# Editing a nanobody against a phytanoyl-CoA dioxygenase family protein

A binding site that mixes nonpolar surface with charges of both signs poses a chemical problem: the binder must cover the nonpolar part without leaving polar groups stripped of water and short of partners. The site considered here, on a phytanoyl-CoA dioxygenase family protein, was of this kind. A helix displayed alanines, a tryptophan and an aspartate, and the loops around it offered arginines and backbone groups.

Target sequence: MVTREVALQDYDRDGYTIFRNVLDRELIDEASDHVAWLQAKYPDRLGEDLGTELVARDPFWVRLVGDERLLDVAELFVGPDIALFASHYISKPPFSGMPVLWHQDGAYWPLEPMRVVTLWLAVDEATPENGCLRVIPGSHSENLHELRQRDDIDNVLGSESAVTVNESKAVDLVLSPGDVEVHHPNILHGSDANTSPRRRCGLTIRYIPTSTRITSEEQPFVSALLLRGEPGVNVYQPFPKYVAGEHMSFTGATNLA

Starting nanobody (VHH) sequence: EVQLVESGGGLVQPGGSLTLSCAASGFTFSNNLMAWYRQAPGKKRELVAAIFTNGGTDYMDSVKGRFTISRDNAKNSVYLQMNSLRAEDTAVYYCARFGSGDDGGQSWGQGTLVTVSS

A model of the two together, with the target as the first chain:
């Protein structure tokens, strides 16, 4: 595939790259329904925080992050032995969606070595008007900065990297449903508030090679799932079984009962 | 302006039936998951049933087999058929919507009271 070498070069240079039209419309429509279903099931959770502790109990979520097309993209960066480390939806509601302040993902993660790739799957169209991702290209070559708490403004993470960010270098990542952005754990990134009438939902998916150790005191880690290849150095959660009435119905759900 | 207006509540004897209706306006109904919740006095609001945009349904365990959620996208309406009613089904029932894309967000109706008592 002519794009493998270019994608890896772009990722190495910029700390991110984009794959267009990775998933089909039917699966993305199911993912959009899944977000609504999660909000209905957990109405006290913010759409920006449909979190990783839910993944291992959710057959559709596991089906989604285990889709072979997503794993084929992840394999380019982490090799053939792939585990899920973490995943969450960031669904910014219309008008009131909170910003994600500038940060580096690796500052939050118990991984050794820090070999991880984030796939950001667009469930909704993401544009500057509804709070798309913004990145500082090349910033992944910097060391991880300490976090500082930001209780003074509403924001998704409650914190930011303790570094001055030159926002004039920021690039807005415009994505259509089914597109995937891939980024390095050290890249500085964030997103503006969603003040538009349109929802902006993305699914973050953190894939690791199975040779990367999850160093959390909790074992097996709550979202650790073996998705492809050899299990390596970690222990994993079992795959959830589909239970009608408890879980969202989806194409092929009964095969997972 | 989004509006969700419930109707059909009332007093019914144990074993009886009621049909709740929710008329919706102000959003693209077909792009929204629709749901019924209930709240009994002194209890937390709980999800009773949901119907997805593709027509799939979910029910809480205690109502499964007795209640049926349905939708009519042409009438912008969602229904809850409640059969074999029990005293523990007594609650205020709320219609809710959970949207995606251009009609994202959530909204709640004012509720309709269902009382199951002899």
């Amino acid at each position: 595939m002519v794009t493998r070498e270019v994608a890896l070069q772009d990722y190495d240079r910029d700390g991110y790259t984009i794959f267009r039209n990775v998933l089909d419309r039917e699966l993305i429509d199911e993912a959009s329904d899944h977000v609504a279903w999660l909000q209905a099931k957990y109405p006290d959770r913010l759409g920006e925080d449909l979190g990783t502790e839910l993944v291992a109990r959710d057959p559709f979520w596991v089906r989604l992050v285990g889709d072979e097309r997503l794993l084929d993209v992840a394999e380019l960066f982490v090799g053939p032995d792939i585990a899920l480390f973490a995943s969450h939806y960031i669904s910014k509601p219309p008008f009131s969606g909170m910003p994600v302040l500038w940060h580096q993902d690796g500052a939050y993660w118990p991984l050794e070595p820090m070999r991880v790739v984030t796939l950001w799957l667009a469930v909704d169209e993401a544009t500057p008007e509804n709070g798309c991702l913004r990145v500082i290209p090349g910033s992944h070559s910097e060391n991880l900065h300490e976090l500082r708490q930001r209780d003074d403004i509403d924001n998704v993470l409650g914190s930011e990297s303790a570094v001055t960010v030159n926002e004039s270098k920021a690039v807005d990542l415009v994505l259509s449903p089914g597109d995937v952005e891939v980024h390095h754990p050290n890249i500085l990134h964030g997103s503006d508030a969603n003040t538009s009438p349109r929802r902006r939902c993305g699914l973050t998916i953190r894939y690791i090679p199975t040779s990367t150790r999850i160093t959390s005191e909790e074992q097996p880690f709550v979202s650790a799932l073996l998705l492809r290849g050899e299990p390596g150095v970690n222990v994993y959660q079992p795959f959830p079984k589909y239970v009608a009435g408890e879980h969202m119905s989806f194409t092929g759900a009964t095969n997972l009962a | 302006e989004v509006q969700l207006v419930e109707s059909g509540g009332g007093l019914v004897q144990p074993g009886g039936s009621l049909t709740l209706s929710c008329a919706a306006s102000g959003f693209t109904f077909s792009n929204n998951l629709m749901a019924w919740y209930r709240q009994a006095p002194g209890k937390k609001r709980e999800l009773v049933a949901a119907i997805f945009t593709n027509g799939g349904t979910d029910y809480m365990d205690s109502v499964k087999g007795r209640f049926t959620i349905s939708r009519d996208n042409a009438k912008n309406s969602v229904y809850l058929q409640m059969n074999s009613l029990r005293a523990e089904d007594t609650a205020v029932y709320y219609c809710a919507r959970f949207g995606s894309g251009d009609d994202g967000g959530q909204s709640w109706g004012q509720g309709t009271l269902v009382t199951v008592s002899s």

Every structure and binding outcome below came from computation, not experiment. Residues are numbered sequentially along each chain, not by an antibody scheme.

In the starting model, the binder's Leu33 (CDR1), Phe52 (CDR2) and Phe98 (CDR3) lay against the target helix, while a glycine-rich stretch of CDR3 ran past target Arg198 and Arg199. Each round edited the best design so far, called the parent, and compared the variant with it.

## Round 1: G105S

Binder Gly105, in CDR3, only grazed target Pro94. Its replacement with serine reduced predicted engagement of the target, and the parent was kept.

Ser105 made the same marginal contact, but binder Gly101 lost its backbone-to-backbone hydrogen bond with target Arg199. Glycine permits backbone angles that other residues resist, so serine may have reshaped the loop.

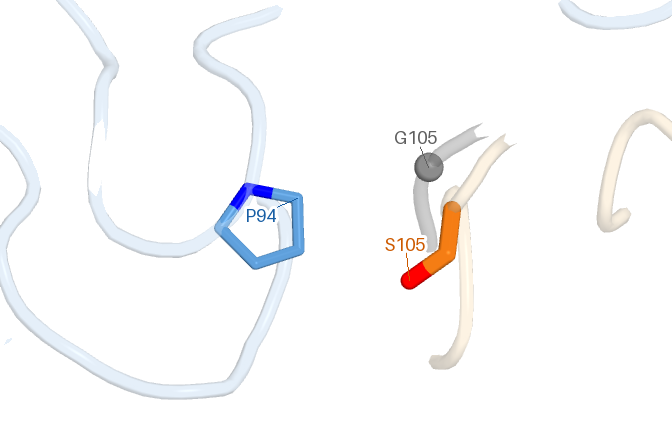
G105S beside target Pro94, with the old residue in gray, the new side chain in orange and the target in blue. Only one of the repeated predictions is pictured each time, with dashes for its possible hydrogen bonds; the discussion ignores those that don't recur across predictions.

## Round 2: G101D

This edit put aspartate in place of binder Gly101, whose backbone bonded to that of target Arg199. In the model, the variant looked like a worse binder than the parent and was set aside.

Asp101 merely brushed target Pro94 and Pro197. Binder Ser100 took over the backbone pairing and rested against Arg199, while binder Gly99 lost its own bond to that arginine. The loop had apparently shifted into a less favorable arrangement.

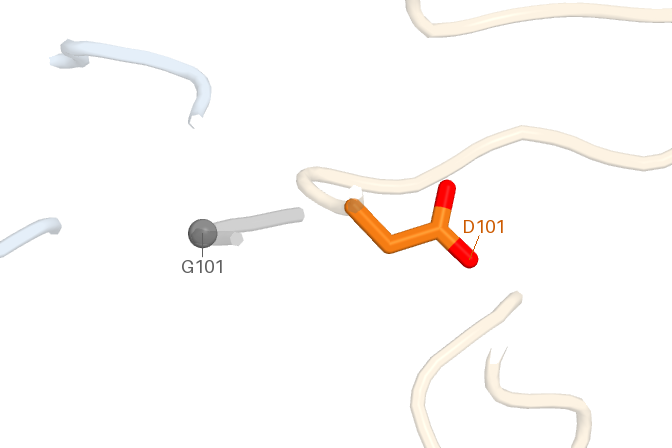
G101D, with the old binder laid onto the new pose and no target residue near enough to draw.

## Round 3: G104I

Binder Gly104, a CDR3 residue in faint contact with target Pro94 and Arg199, became isoleucine. According to the structural model, the edit greatly decreased binding, so the parent stood.

The variant could not be placed reliably on the target, leaving no new contacts to inspect. A bulky, branched side chain may have lacked room or prevented the turn that glycine allowed.

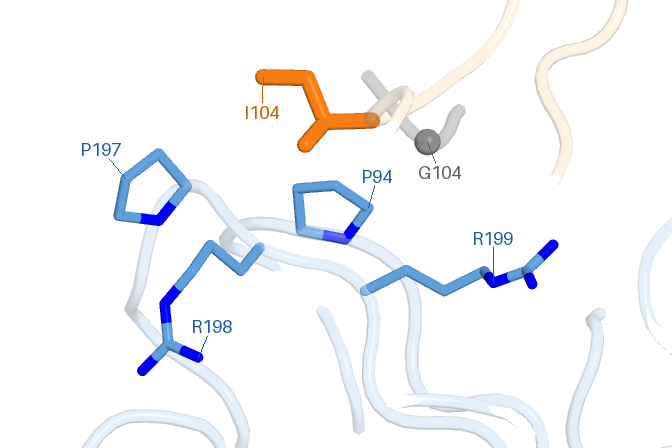
G104I with target Pro94, Pro197, Arg198 and Arg199.

## Round 4: G99E

Binder Gly99, also in CDR3, hydrogen-bonded through its backbone to target Arg199. With glutamate there, the nanobody was expected to bind far less avidly, and the edit was dropped.

No dependable pose emerged. Although an acid might seem suited to a site containing arginines, the small size or flexibility of glycine probably mattered more.

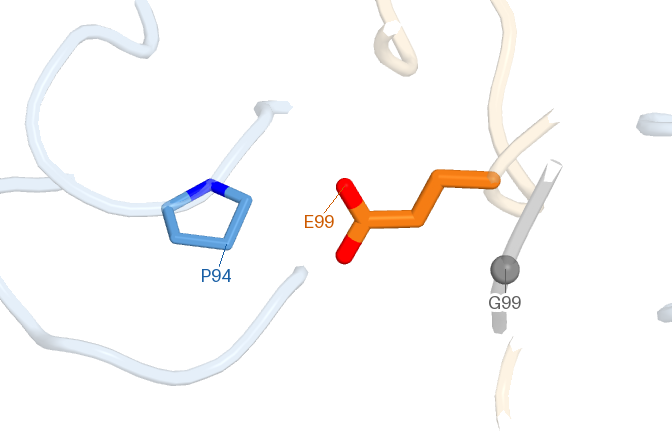
G99E with target Pro94.

## Round 5: D58R

In CDR2, binder Asp58 formed a hydrogen bond with target Trp37. The predicted effect of changing it to arginine was a large loss of engagement, and the parent remained.

The model settled on no convincing complex. Arginine both reversed the charge and greatly extended the side chain, and either change could have been responsible.

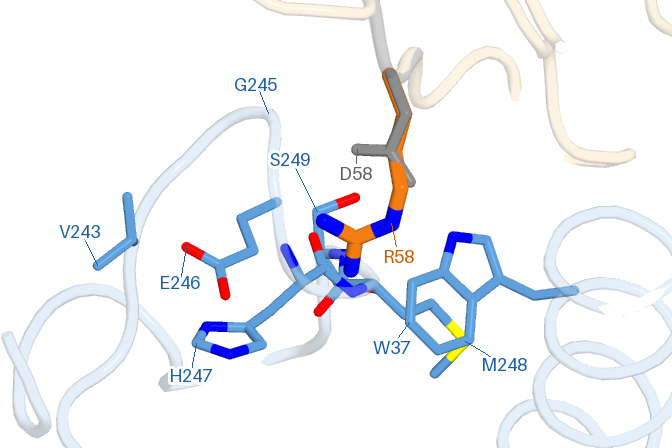
D58R laid onto the parent's pose, with target Trp37, Val243 and Gly245 through Ser249.

## Round 6: T53D

Binder Thr53, in CDR2, hydrogen-bonded to target Asp33 and was changed to aspartate. The modelled variant appeared to be a poorer binder than the parent and was not retained.

Asp53 brought a negative charge close to that of Asp33. Exchanging a hydrogen bond for repulsion was the likely cause.

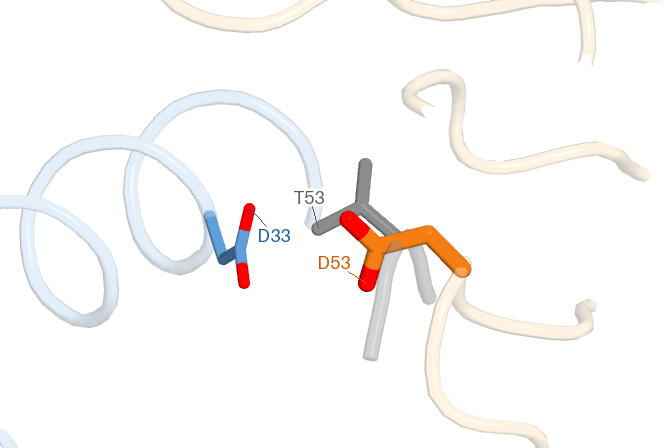
T53D with target Asp33.

## Round 7: F98S

The ring of binder Phe98 covered target Ala36, Gln39 and Ala40. By the model's account, substituting serine sharply decreased binding, so phenylalanine stayed.

No trustworthy pose was found. Alanines leave a shallow, nonpolar face on a helix, which a broad ring can cover and a small hydroxyl side chain presumably could not.

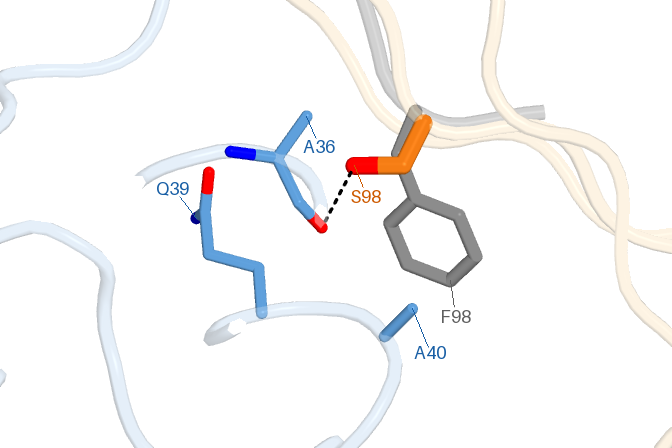
F98S with target Ala36, Gln39 and Ala40.

## Round 8: D102I

Binder Asp102, in CDR3, rested against target Arg198. With isoleucine in its place, the prediction was for less avid binding, and the parent was kept.

Ile102 still lay against Arg198, so the contacts alone did not explain the decline. A polar side chain may simply have been a better neighbor for the charged arginine.

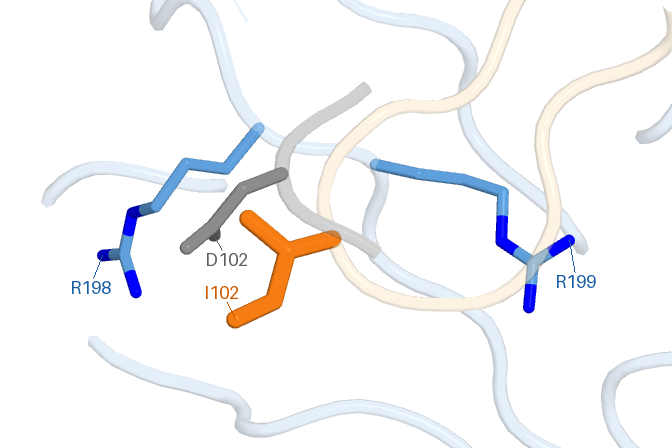
D102I with target Arg198 and Arg199.

## Round 9: D58S

Serine replaced binder Asp58, the hydrogen-bond partner of target Trp37. Predicted engagement improved, and this variant became the parent.

Ser58 sat against Trp37 and hydrogen-bonded to the backbone of target Gly245 and Glu246, while binder Thr53 gained packing against target Asp33. A neutral side chain probably approached this loop, with its glutamate, more easily than an acid could.

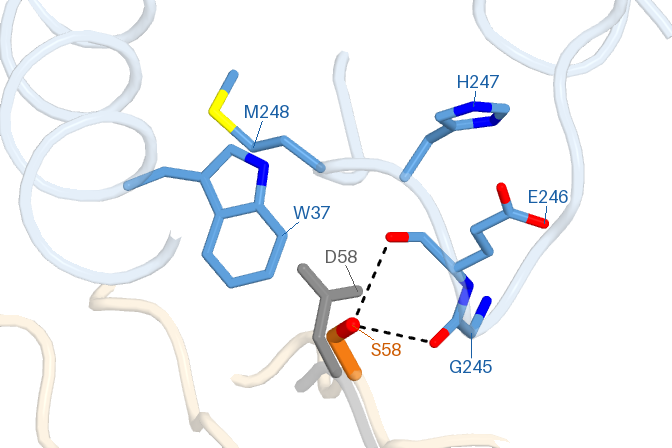
D58S with target Trp37 and Gly245 through Met248.

## Round 10: F52H

Binder Phe52, which pressed against target Trp37 and Met248, was changed to histidine. The variant looked like a much worse binder in the prediction and was discarded.

Its position on the target was uncertain. Histidine is aromatic but smaller and more polar than phenylalanine, which suggested that this patch needed nonpolar surface as well as a ring.

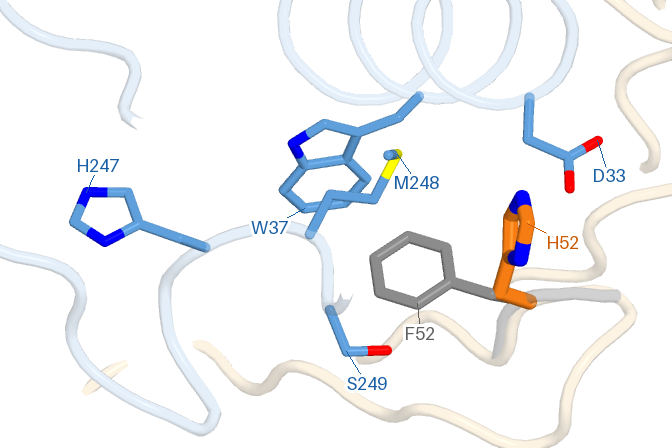
F52H laid onto the parent's pose, with target Asp33, Trp37, His247, Met248 and Ser249.

## Round 11: G56S, S100T and D102N

Three binder residues changed together: Gly56 in CDR2 to serine, and Ser100 and Asp102 in CDR3 to threonine and asparagine. In the current parent all touched the target only lightly, Gly56 at Ser249, Ser100 at Ser32 and Arg199, and Asp102 at Pro197 and Arg198. With these edits, the nanobody was expected to bind more avidly, and all three were carried forward.

Ser56 still only skimmed Ser249, whereas Thr100 settled against target Ser32 and Asp33. Asn102 lay against Arg198, hydrogen-bonded to the backbone of target Glu125 and paired its own backbone with that of Arg199. Binder Gly101 also gained a backbone hydrogen bond to Arg199, although binder Thr53 lost its packing against Asp33. Better anchoring of CDR3 was a plausible explanation, but no single edit could be credited.

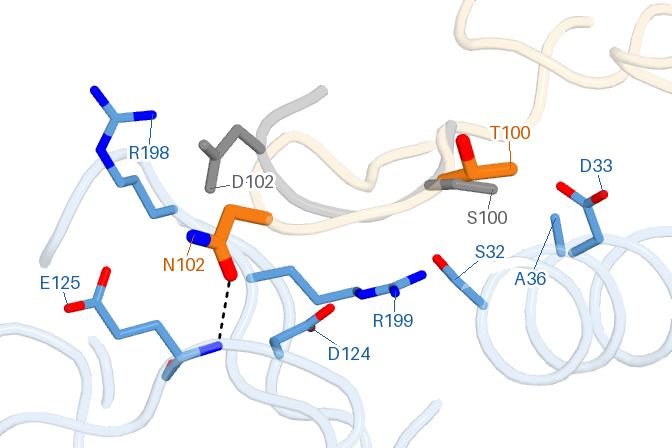
S100T and D102N with target Ser32, Asp33, Ala36, Asp124, Glu125, Arg198 and Arg199.

## Round 12: G104K

Binder Gly104, still just touching target Pro94 and Arg199, became lysine. The structural model indicated a large decrease in binding, and the parent was unchanged.

As with isoleucine, no reliable complex resulted. That two such different side chains fared alike pointed to a need for glycine itself, though lysine might also have been repelled by Arg199.

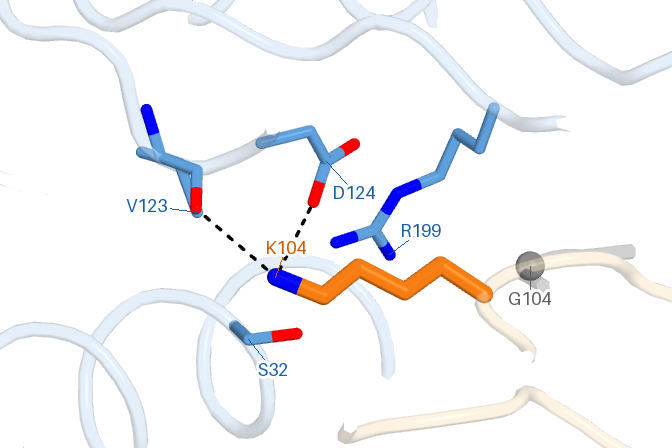
G104K with target Ser32, Val123, Asp124 and Arg199.

## Round 13: S56N, G101K and N102F

Binder Ser56 became asparagine, Gly101 lysine and Asn102 phenylalanine. Ser56 had grazed target Ser249, the Gly101 backbone had bonded to target Ser32 and Arg199, and Asn102 had engaged target Glu125, Arg198 and Arg199. The computed effect on engagement was a steep reduction, and none of the edits was kept.

The variant had no well-defined pose, and the edits could not be judged separately. Lysine added positive charge near the arginines and phenylalanine removed a hydrogen-bonding amide, so either might have unsettled CDR3.

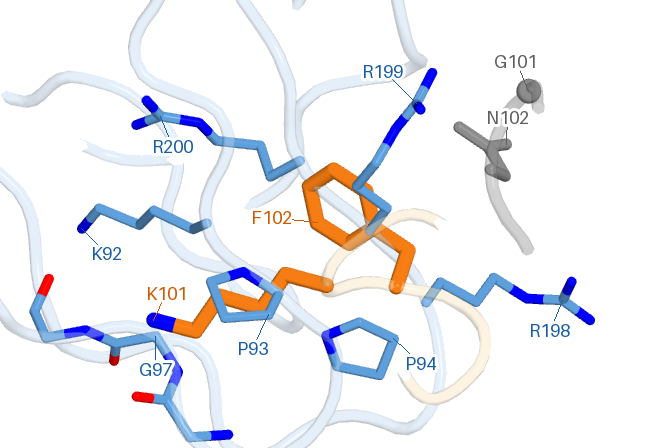
N102F and G101K laid onto the parent's pose, with target residues including Pro94, Arg198, Arg199 and Arg200.

## Round 14: S58Y

Binder Ser58 lay against target Trp37 and, in this parent, bonded to the backbone of target Gly245. The tyrosine variant looked like a better binder in the model and became the parent.

Tyr58 packed against Trp37 without the bond to Gly245, and binder Ala50 lost its contact with Trp37. In CDR3, binder Asn102 gained hydrogen bonds to target Arg198 and the backbone of Arg199. The gain may have come from aromatic packing, from this distant adjustment or from both. Because a large tyrosine was accepted, size alone seemed unlikely to explain the earlier result with arginine.

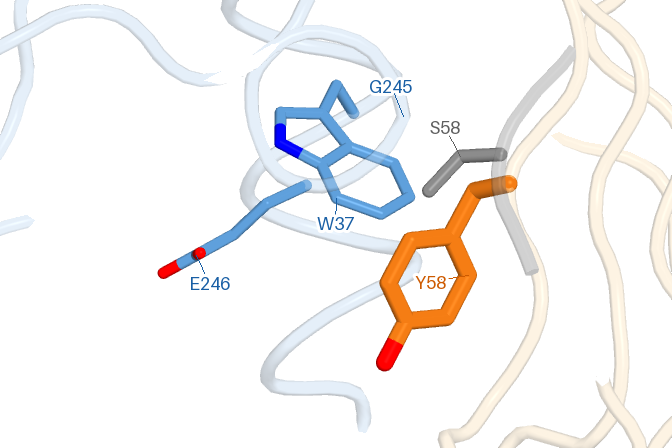
S58Y with target Trp37, Gly245 and Glu246.

## The resulting design

The best design carried G56S, D58Y (by way of serine), S100T and D102N. It was predicted to bind far better than the starting nanobody, and its interface was modelled with confidence.

Final sequence: EVQLVESGGGLVQPGGSLTLSCAASGFTFSNNLMAWYRQAPGKKRELVAAIFTNGSTYYMDSVKGRFTISRDNAKNSVYLQMNSLRAEDTAVYYCARFGTGNDGGQSWGQGTLVTVSS

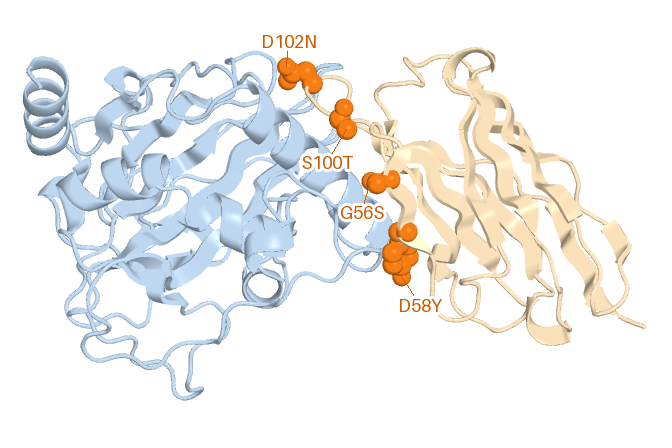
The whole final complex, with the target in pale blue, the binder in pale orange and side chains that differ from the start as orange spheres.

## What this target wants from a binder

The predictions favored a nonpolar, largely aromatic cover for the target helix: binder Phe98 over Ala36, Gln39 and Ala40, and binder Phe52 against Trp37 and nearby Met248. Smaller, polar replacements were very costly at both positions. At binder position 58, neutral side chains were preferred beside Trp37, tyrosine most of all, and arginine was strongly disfavored. Binder Leu33, Tyr37, Leu47 and Trp108 also touched the target, and binder Arg45 formed a salt bridge with target Asp44, but these positions were never varied.

Beside target Arg198 and Arg199, the predictions favored a glycine-rich CDR3 able to hydrogen-bond through its backbone. Thr100 and Asn102 did well as a set with Ser56 in CDR2, and both designs with a nonpolar residue at 102 fell behind. The models argued against placing an acid at binder position 53, opposite target Asp33, and against replacing the binder's glycines at 99, 101, 104 and 105, even those that scarcely touched the target.